The target was an Ead/Ea22-like family protein from Lysinibacillus.

Target sequence: MNQEQLNAIKERVVKATQGPWDIEPLAGISTNETTIWMDTDDYIQVHGCSIIQSTNDALFILHAIEDVPALITEVARLREIVEEFIEYCATTNDVRPLMEIVTDARQALAGEAK

Starting minibinder sequence: STAAEDVQAIKARYAGTDDFEGEAEALEAFIERWENSGDDSPETKKNIRRSKVHAARLRELAEEQNQ

In silico complex, binder last:
């Protein structure tokens, strides 16, 4: 994923209806629909092959509101570390600072903040 | 009872049925009752708005059943 793709995802997140979002299955055995309530006037109807499936799909969409920004943040953090490594390799001939960058990269992969 | 309790009772009554017209009528009665109740709380307004959306969709499904 390049920076242009990441910026496009960020733009879609900013433009989306901000919520809070929640879900409500539509009653009935054969409806197979779940409503995602987005704000006062906005909603999405999710239709599936069953009420269980439409609810699962709606839950995936509902959680994407939090999951996508969280993934964007993590990708930005990992890209920053990779960019630091690239700059180090381009500007130095001493390997000792490299071990510090490797340590930072390992901590990032383990989910530890620097 | 509260508006949230009333709408949940309607959903429980019609759960597991395809009586879409019956549920739509129950939701429409709920809407009229609570719009005229003087209860302007955000929770009651939310339940009214959502019930309007669902009643309209249930009416569409009821028409499809009759075709």
């Amino acid at each position: 994923m390049n920076q242009e793709q990441l910026n496009a995802i960020k733009e879609r997140v900013v433009k989306a209806t901000q919520g809070p979002w929640d879900i409500e299955p539509l009653a009935g055995i054969s409806t197979n629909e779940t409503t995602i309530w987005m704000d006062t006037d906005d909603y999405i109807q999710v239709h599936g092959c069953s009420i269980i499936q439409s609810t699962n799909d709606a839950l995936f969409i509902l959680h994407a509101i939090e999951d996508v920004p969280a993934l964007i943040t993590e990708v930005a953090r990992l890209r920053e570390i990779v960019e630091e490594f690239i700059e180090y390799c381009a500007t130095t001939n001493d390997v000792r600072p490299l071990m510090e960058i490797v340590t930072d990269a390992r901590q990032a992969l383990a989910g530890e903040a620097k | 009872s509260t508006a949230a309790e009333d709408v949940q009772a309607i959903k429980a009554r019609y759960a597991g049925t395809d009586d879409f017209e019956g549920e739509a009528e129950a939701l429409e009665a709920f809407i009229e009752r609570w719009e005229n109740s003087g209860d302007d709380s955000p929770e009651t307004k939310k339940n009214i708005r959502r019930s309007k959306v669902h009643a309209a969709r249930l009416r569409e499904l009821a028409e499809e059943q009759n075709q």

All structures and binding effects below were computed rather than measured, and they may be mistaken.

In step 1, the K11R+D18I+H54R variant was predicted to associate with the target far less readily than the starting template. Binder K11 had formed a salt bridge with target E24, and binder D18 had hydrogen-bonded to target I29 and S30. H54, on binder helix 3, had lain against target E24, L26 and W37 and hydrogen-bonded to T35. The variant could not be placed reliably on the target, and no single edit could be blamed.

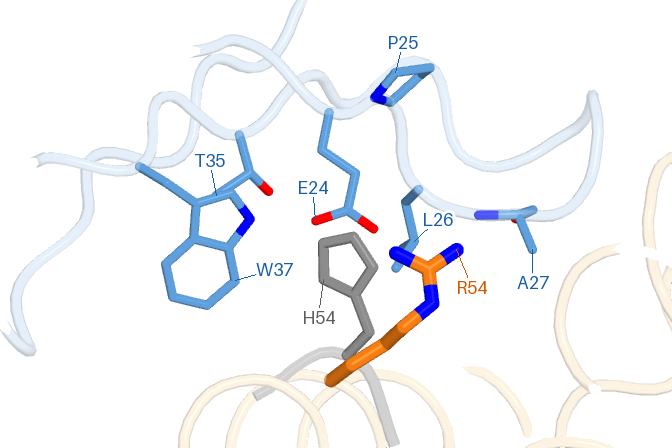
H54R near target E24, L26, T35 and W37, with the old side chain in gray, the new one in orange and target residues in blue. Dashes in these pictures mark polar contacts in a single prediction; only those that persist from model to model count as bonds in the text.

With D18Y+E23L introduced in step 2, the predicted affinity rose. In the binder loop, Y18 kept the packing on target S30 but gave up the aspartate's hydrogen bonds, while L23 on helix 2, like the glutamate before it, only grazed target A27. Binder T17 gained a backbone hydrogen bond to S30 and binder F20 came to rest against it, although binder K11 stopped packing on target E24. The pair may have seated the binder better on this target loop, but their contributions were not separated. The variant became the template.

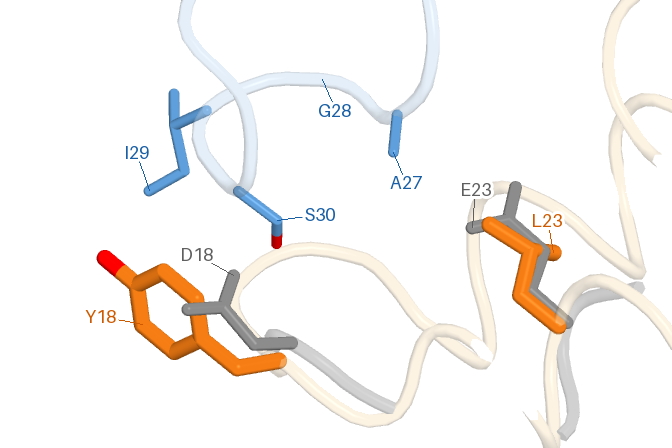
D18Y+E23L beside target A27, G28, I29 and S30.

In step 3, the A15N variant was built from that template and was predicted to be the stronger binder. The alanine, in the binder loop, had made no lasting contact, whereas the asparagine hydrogen-bonded to the backbone of target I29. Binder L23 also settled against target A27. A small amide is well suited to pairing with exposed main chain, which probably explained the gain. A15N was carried forward.

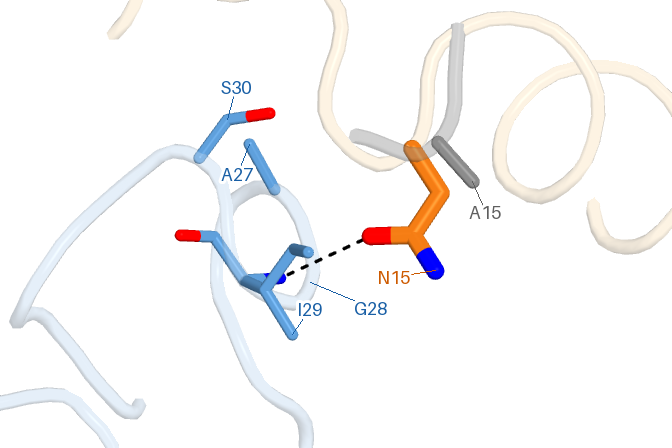
A15N beside target A27, G28, I29 and S30.

For H54F, in step 4, the prediction was much weaker binding than with the template. No dependable pose was found. The histidine had combined packing on target E24, L26 and W37 with a hydrogen bond to target T35. Phenylalanine is also a flat ring, but it is larger and has no polar atoms, so the site appeared to need more than aromatic packing.

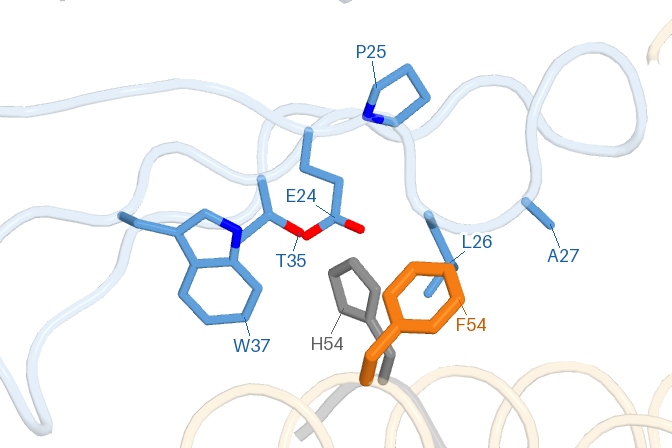
H54F, laid onto the template's pose, near target E24, L26, T35 and W37.

R50Y, applied in step 5, yielded a far looser binder in the model, with an uncertain position on the target. R50, on binder helix 3, had formed a salt bridge with target D22 while lying against target W37. Tyrosine could in principle pack on tryptophan, but it lacks the positive charge and flexible reach that probably let arginine serve both partners.

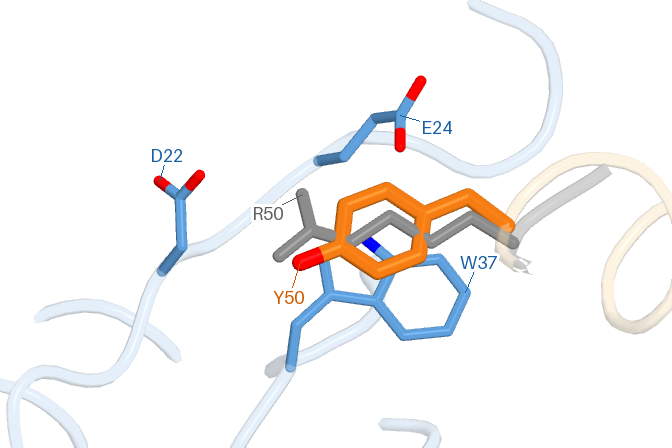
R50Y near target D22, E24 and W37.

In step 6, the R49P+L58A+L61F variant was expected to associate far less readily than the template. All three edits lay on binder helix 3, where R49 had touched target T40 and paired with D41, L58 had rested on target L26, and L61 had only skimmed target L26, T31 and E33. No credible complex emerged. Proline may have distorted the helix and alanine may have left L26 uncovered, but the effects could not be told apart.

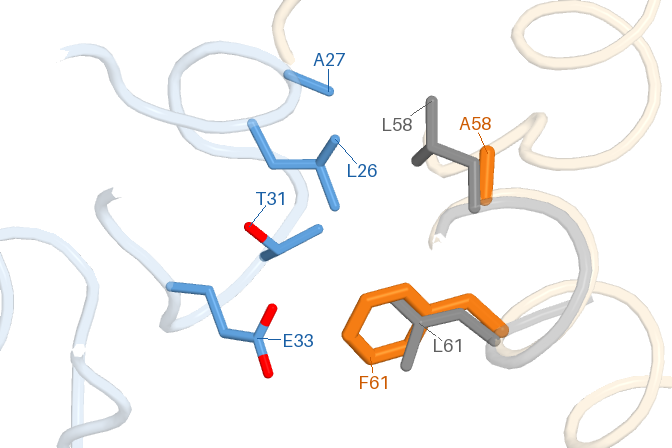
L58A and L61F near target L26, A27, T31 and E33.

When R49V was introduced in step 7, the computed affinity fell. Valine still packed against the target loop residues T40 and D41, but the salt bridge to D41 was gone. Packing alone seemed not to replace a long, charged side chain at this polar site, and valine is also less comfortable in a helix.

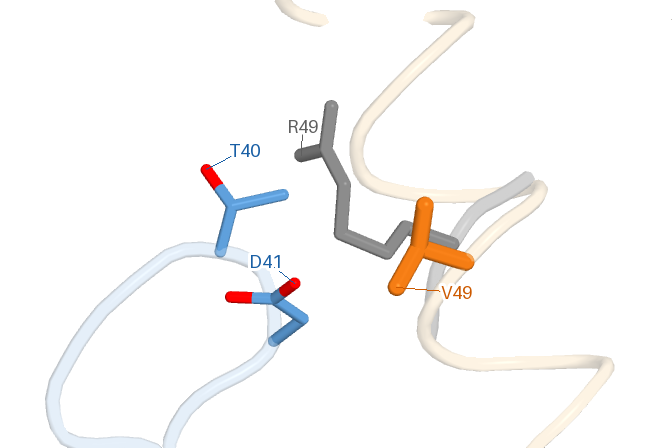
R49V beside target T40 and D41.

The R50F+H54R variant of step 8 was modelled as much the weaker binder relative to the template, and it had no well-defined pose. Phenylalanine could not keep the salt bridge from binder position 50 to target D22, and arginine put a long, charged chain where the compact histidine had fitted among target E24, L26, T35 and W37. Either change might have sufficed, since both positions had already proved sensitive alone.

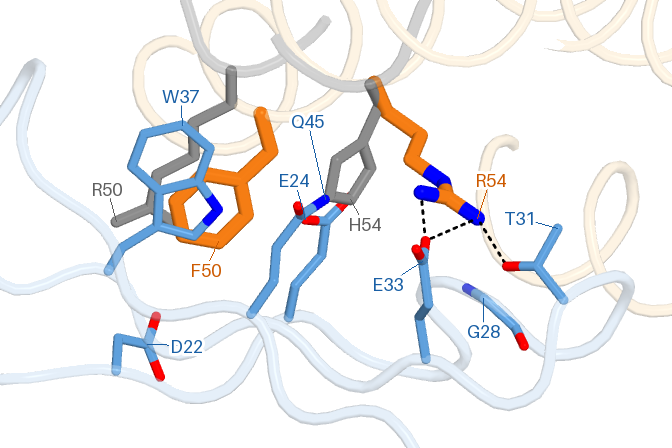
R50F+H54R with target D22, E24, T31, E33 and W37.

In step 9, T17V+Y18F+R50E was judged computationally to weaken binding greatly. Binder T17 and Y18 had both hydrogen-bonded to target S30 through their backbones, which the new residues could in principle still do. R50E, however, put a negative charge where arginine had paired with target D22. Repulsion was a plausible cause, although the edits were not isolated and the variant gave no trustworthy pose to inspect.

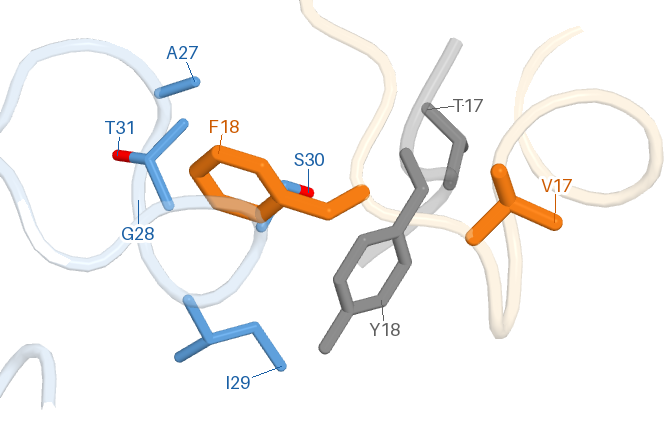
T17V and Y18F, laid onto the template's pose, near target I29, S30 and T31.

R57K, applied to binder helix 3 in step 10, gave a far looser predicted complex. The arginine had packed on target L26 and formed a salt bridge with target E33, while the lysine scarcely reached either. Binder F20 and L23 picked up packing on target I29, but F20 left S30 and binder N15 lost its hydrogen bond to I29. Positive charge was evidently not enough, perhaps because the site required the length and broad guanidinium group of arginine.

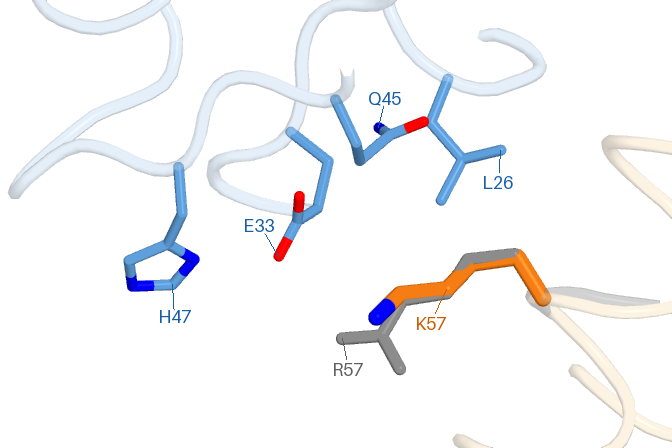
R57K near target L26, E33, Q45 and H47.

In step 11, the Y18T variant was predicted to associate less readily than the template. The tyrosine had packed on target S30 and hydrogen-bonded to it through the backbone, whereas the threonine made only glancing contact. The bond from binder N15 to target I29 also disappeared. The shorter, branched side chain probably held the two loops together less well.

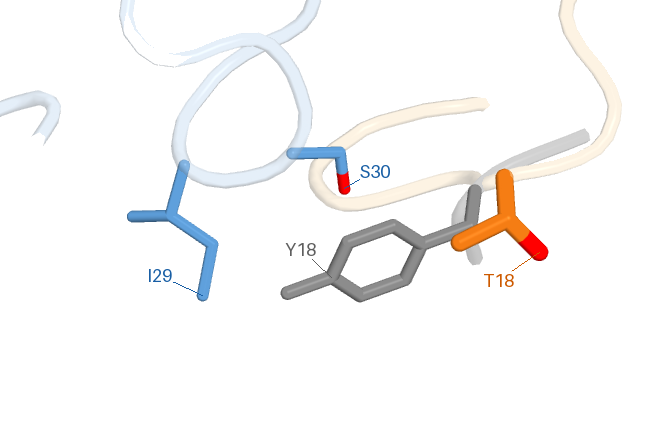
Y18T beside target I29 and S30.

With L23T+L58I introduced in step 12, the modelled affinity dropped sharply. The binder leucines had packed on target A27 and L26, respectively, and their replacements made only marginal contact there. Binder N15 and G16 lost their hydrogen bonds to target I29 and S30, while binder K11 regained packing on target E24. Both new side chains branch close to the backbone and may have fitted this nonpolar patch poorly, though neither was tested alone.

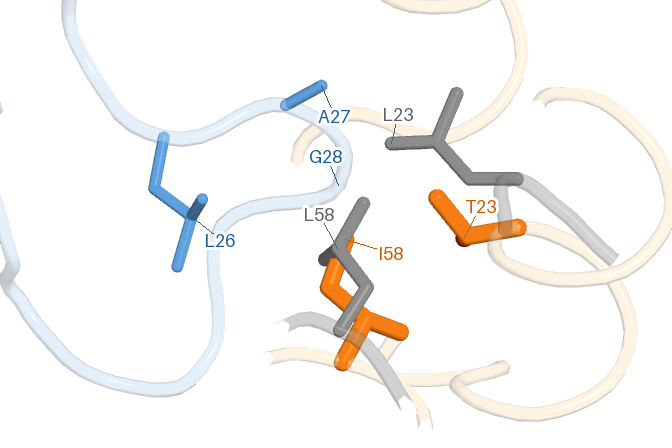
L23T+L58I beside target L26, A27 and G28.

The L58F variant, built from the template in step 13, was predicted to be a far weaker binder. Phenylalanine still packed on target L26, so the local contact did not explain the loss. Elsewhere, binder L23 came away from target A27 and binder N15 no longer bonded to target I29. The larger ring may have shifted the target loop relative to the binder, suggesting that shape mattered at position 58 as well as hydrophobicity.

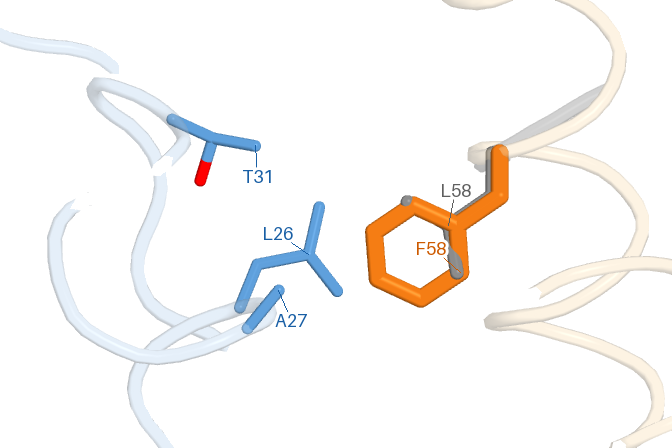
L58F near target L26, A27 and T31.

For K11Y+Y18R+H54R, in step 14, the computed verdict was greatly weakened binding, and the docking arrangement was unresolved. In the template, K11 on binder helix 1 had paired with target E24 and hydrogen-bonded to the backbone of target P25 and L26. Tyrosine removed that charge, while arginines replaced the ring against target S30 and the histidine bonded to target T35. H54R had also featured in earlier losses, but never on its own.

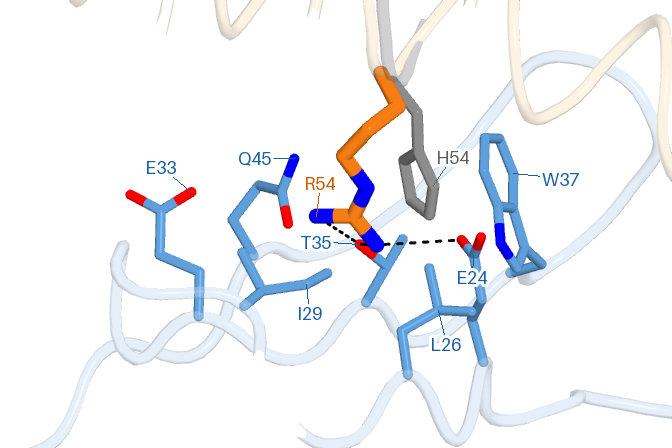
H54R with target E24, L26, E33, T35 and W37.

T17N+R50Y, applied in step 15, produced what was expected to be a much looser binder, without a convincing pose. Binder T17 had engaged target S30 through its backbone, while binder R50 had bridged target D22 and W37. R50Y alone had already caused a large loss, so T17N provided no evident rescue and its own effect remained unknown.

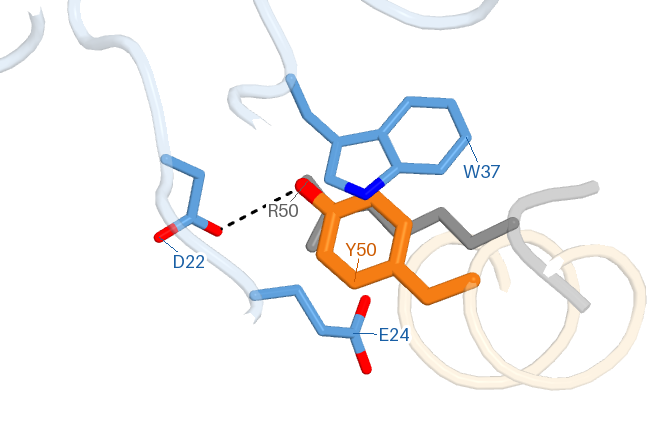
R50Y with target D22, E24 and W37.

In step 16, the K11R+G16A+K45Q variant was predicted to associate more readily than the template. Binder R11 kept the salt bridge to target E24 and the hydrogen bond to the L26 backbone, lost the bond to P25, and added packing on E24. Binder A16 packed on target I29, where the glycine had instead made a backbone hydrogen bond to S30. Binder N15 exchanged its side-chain bond to I29 for backbone bonds to I29 and S30. Binder position 45 had no persistent target contact before or after. Closer pairing of the loops may have helped, but no single edit could be credited. All three entered the template.

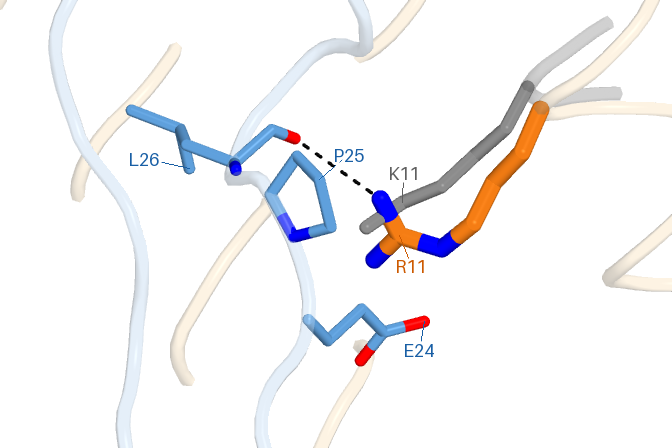
K11R beside target E24, P25 and L26.

Once Y18S+R50L+R57Y was introduced in step 17, the predicted affinity fell steeply and no secure pose remained. The edits removed the binder ring that had packed on target S30, together with the arginines that had paired with target D22 and E33. The result agreed with earlier single edits at each position, without showing which loss mattered most.

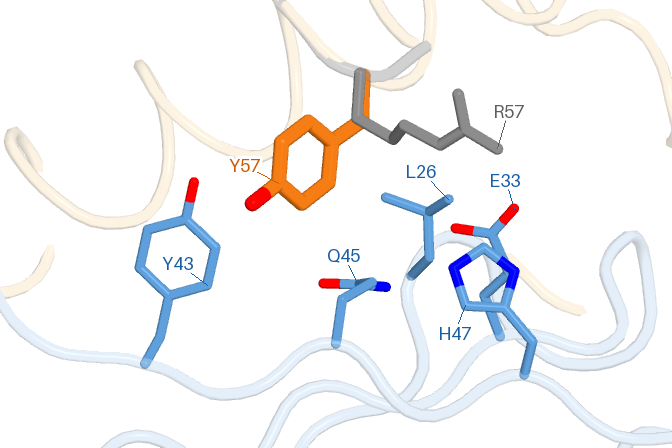
R57Y, laid onto the template's pose, near target L26, E33, Y43 and H47.

In step 18, the R50M+H54M+L61K variant was computed to be far weaker than the template, and its placement on the target was unreliable. Methionine offers flexible nonpolar packing, but it could supply neither the salt bridge to target D22 nor a good substitute for the hydrogen bond to target T35. L61K added a charge where the leucine had just brushed target L26, T31 and E33. Loss of the polar contacts was a likely but untested explanation.

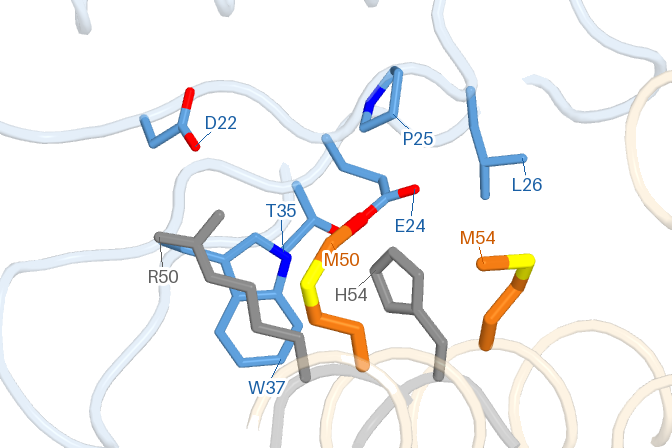
R50M and H54M near target D22, E24, L26, T35 and W37.

The best design overall was the template from step 16, carrying K11R+A15N+G16A+D18Y+E23L+K45Q. It was predicted to bind far better than the starting design, with a confidently modelled interface.

Final sequence: STAAEDVQAIRARYNATYDFEGLAEALEAFIERWENSGDDSPETQKNIRRSKVHAARLRELAEEQNQ

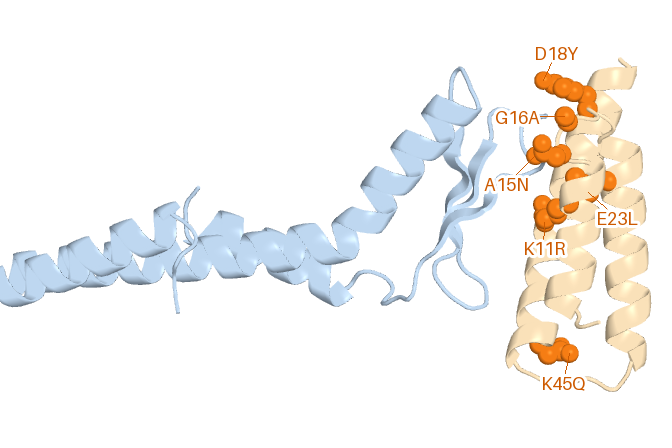
The whole final complex, with the target in pale blue, the binder in pale orange and side chains that differ from the start as orange spheres.

For this target, the predictions favored a binder helix 3 that combined polar bonds with close packing on the target's strands and adjoining loops. That meant arginine at binder position 50 for target D22 and W37, histidine at 54 for target T35, E24, L26 and W37, arginine at 57 for target E33 and L26, and leucine at 58 for target L26. Arginine was also preferred to valine at 49, beside target T40 and D41. Binder V53 packed on target W37 and Y43 but was never varied.

The predicted gains came mainly from edits facing the target stretch from E24 to S30. The favored arrangement had a basic residue at binder position 11 for target E24, asparagine at 15 and alanine at 16 in a loop bonded through its backbone to target I29 and S30, tyrosine at 18 and the unchanged F20 against S30, and leucine at 23 against target A27. Several of these were supported only in combination. The predictions argued against removing the charge at binder positions 49 or 50, replacing H54, or shortening Y18 to threonine. Even the conservative-looking R57K and L58F carried large predicted costs, so matching charge or hydrophobicity without matching shape appeared insufficient.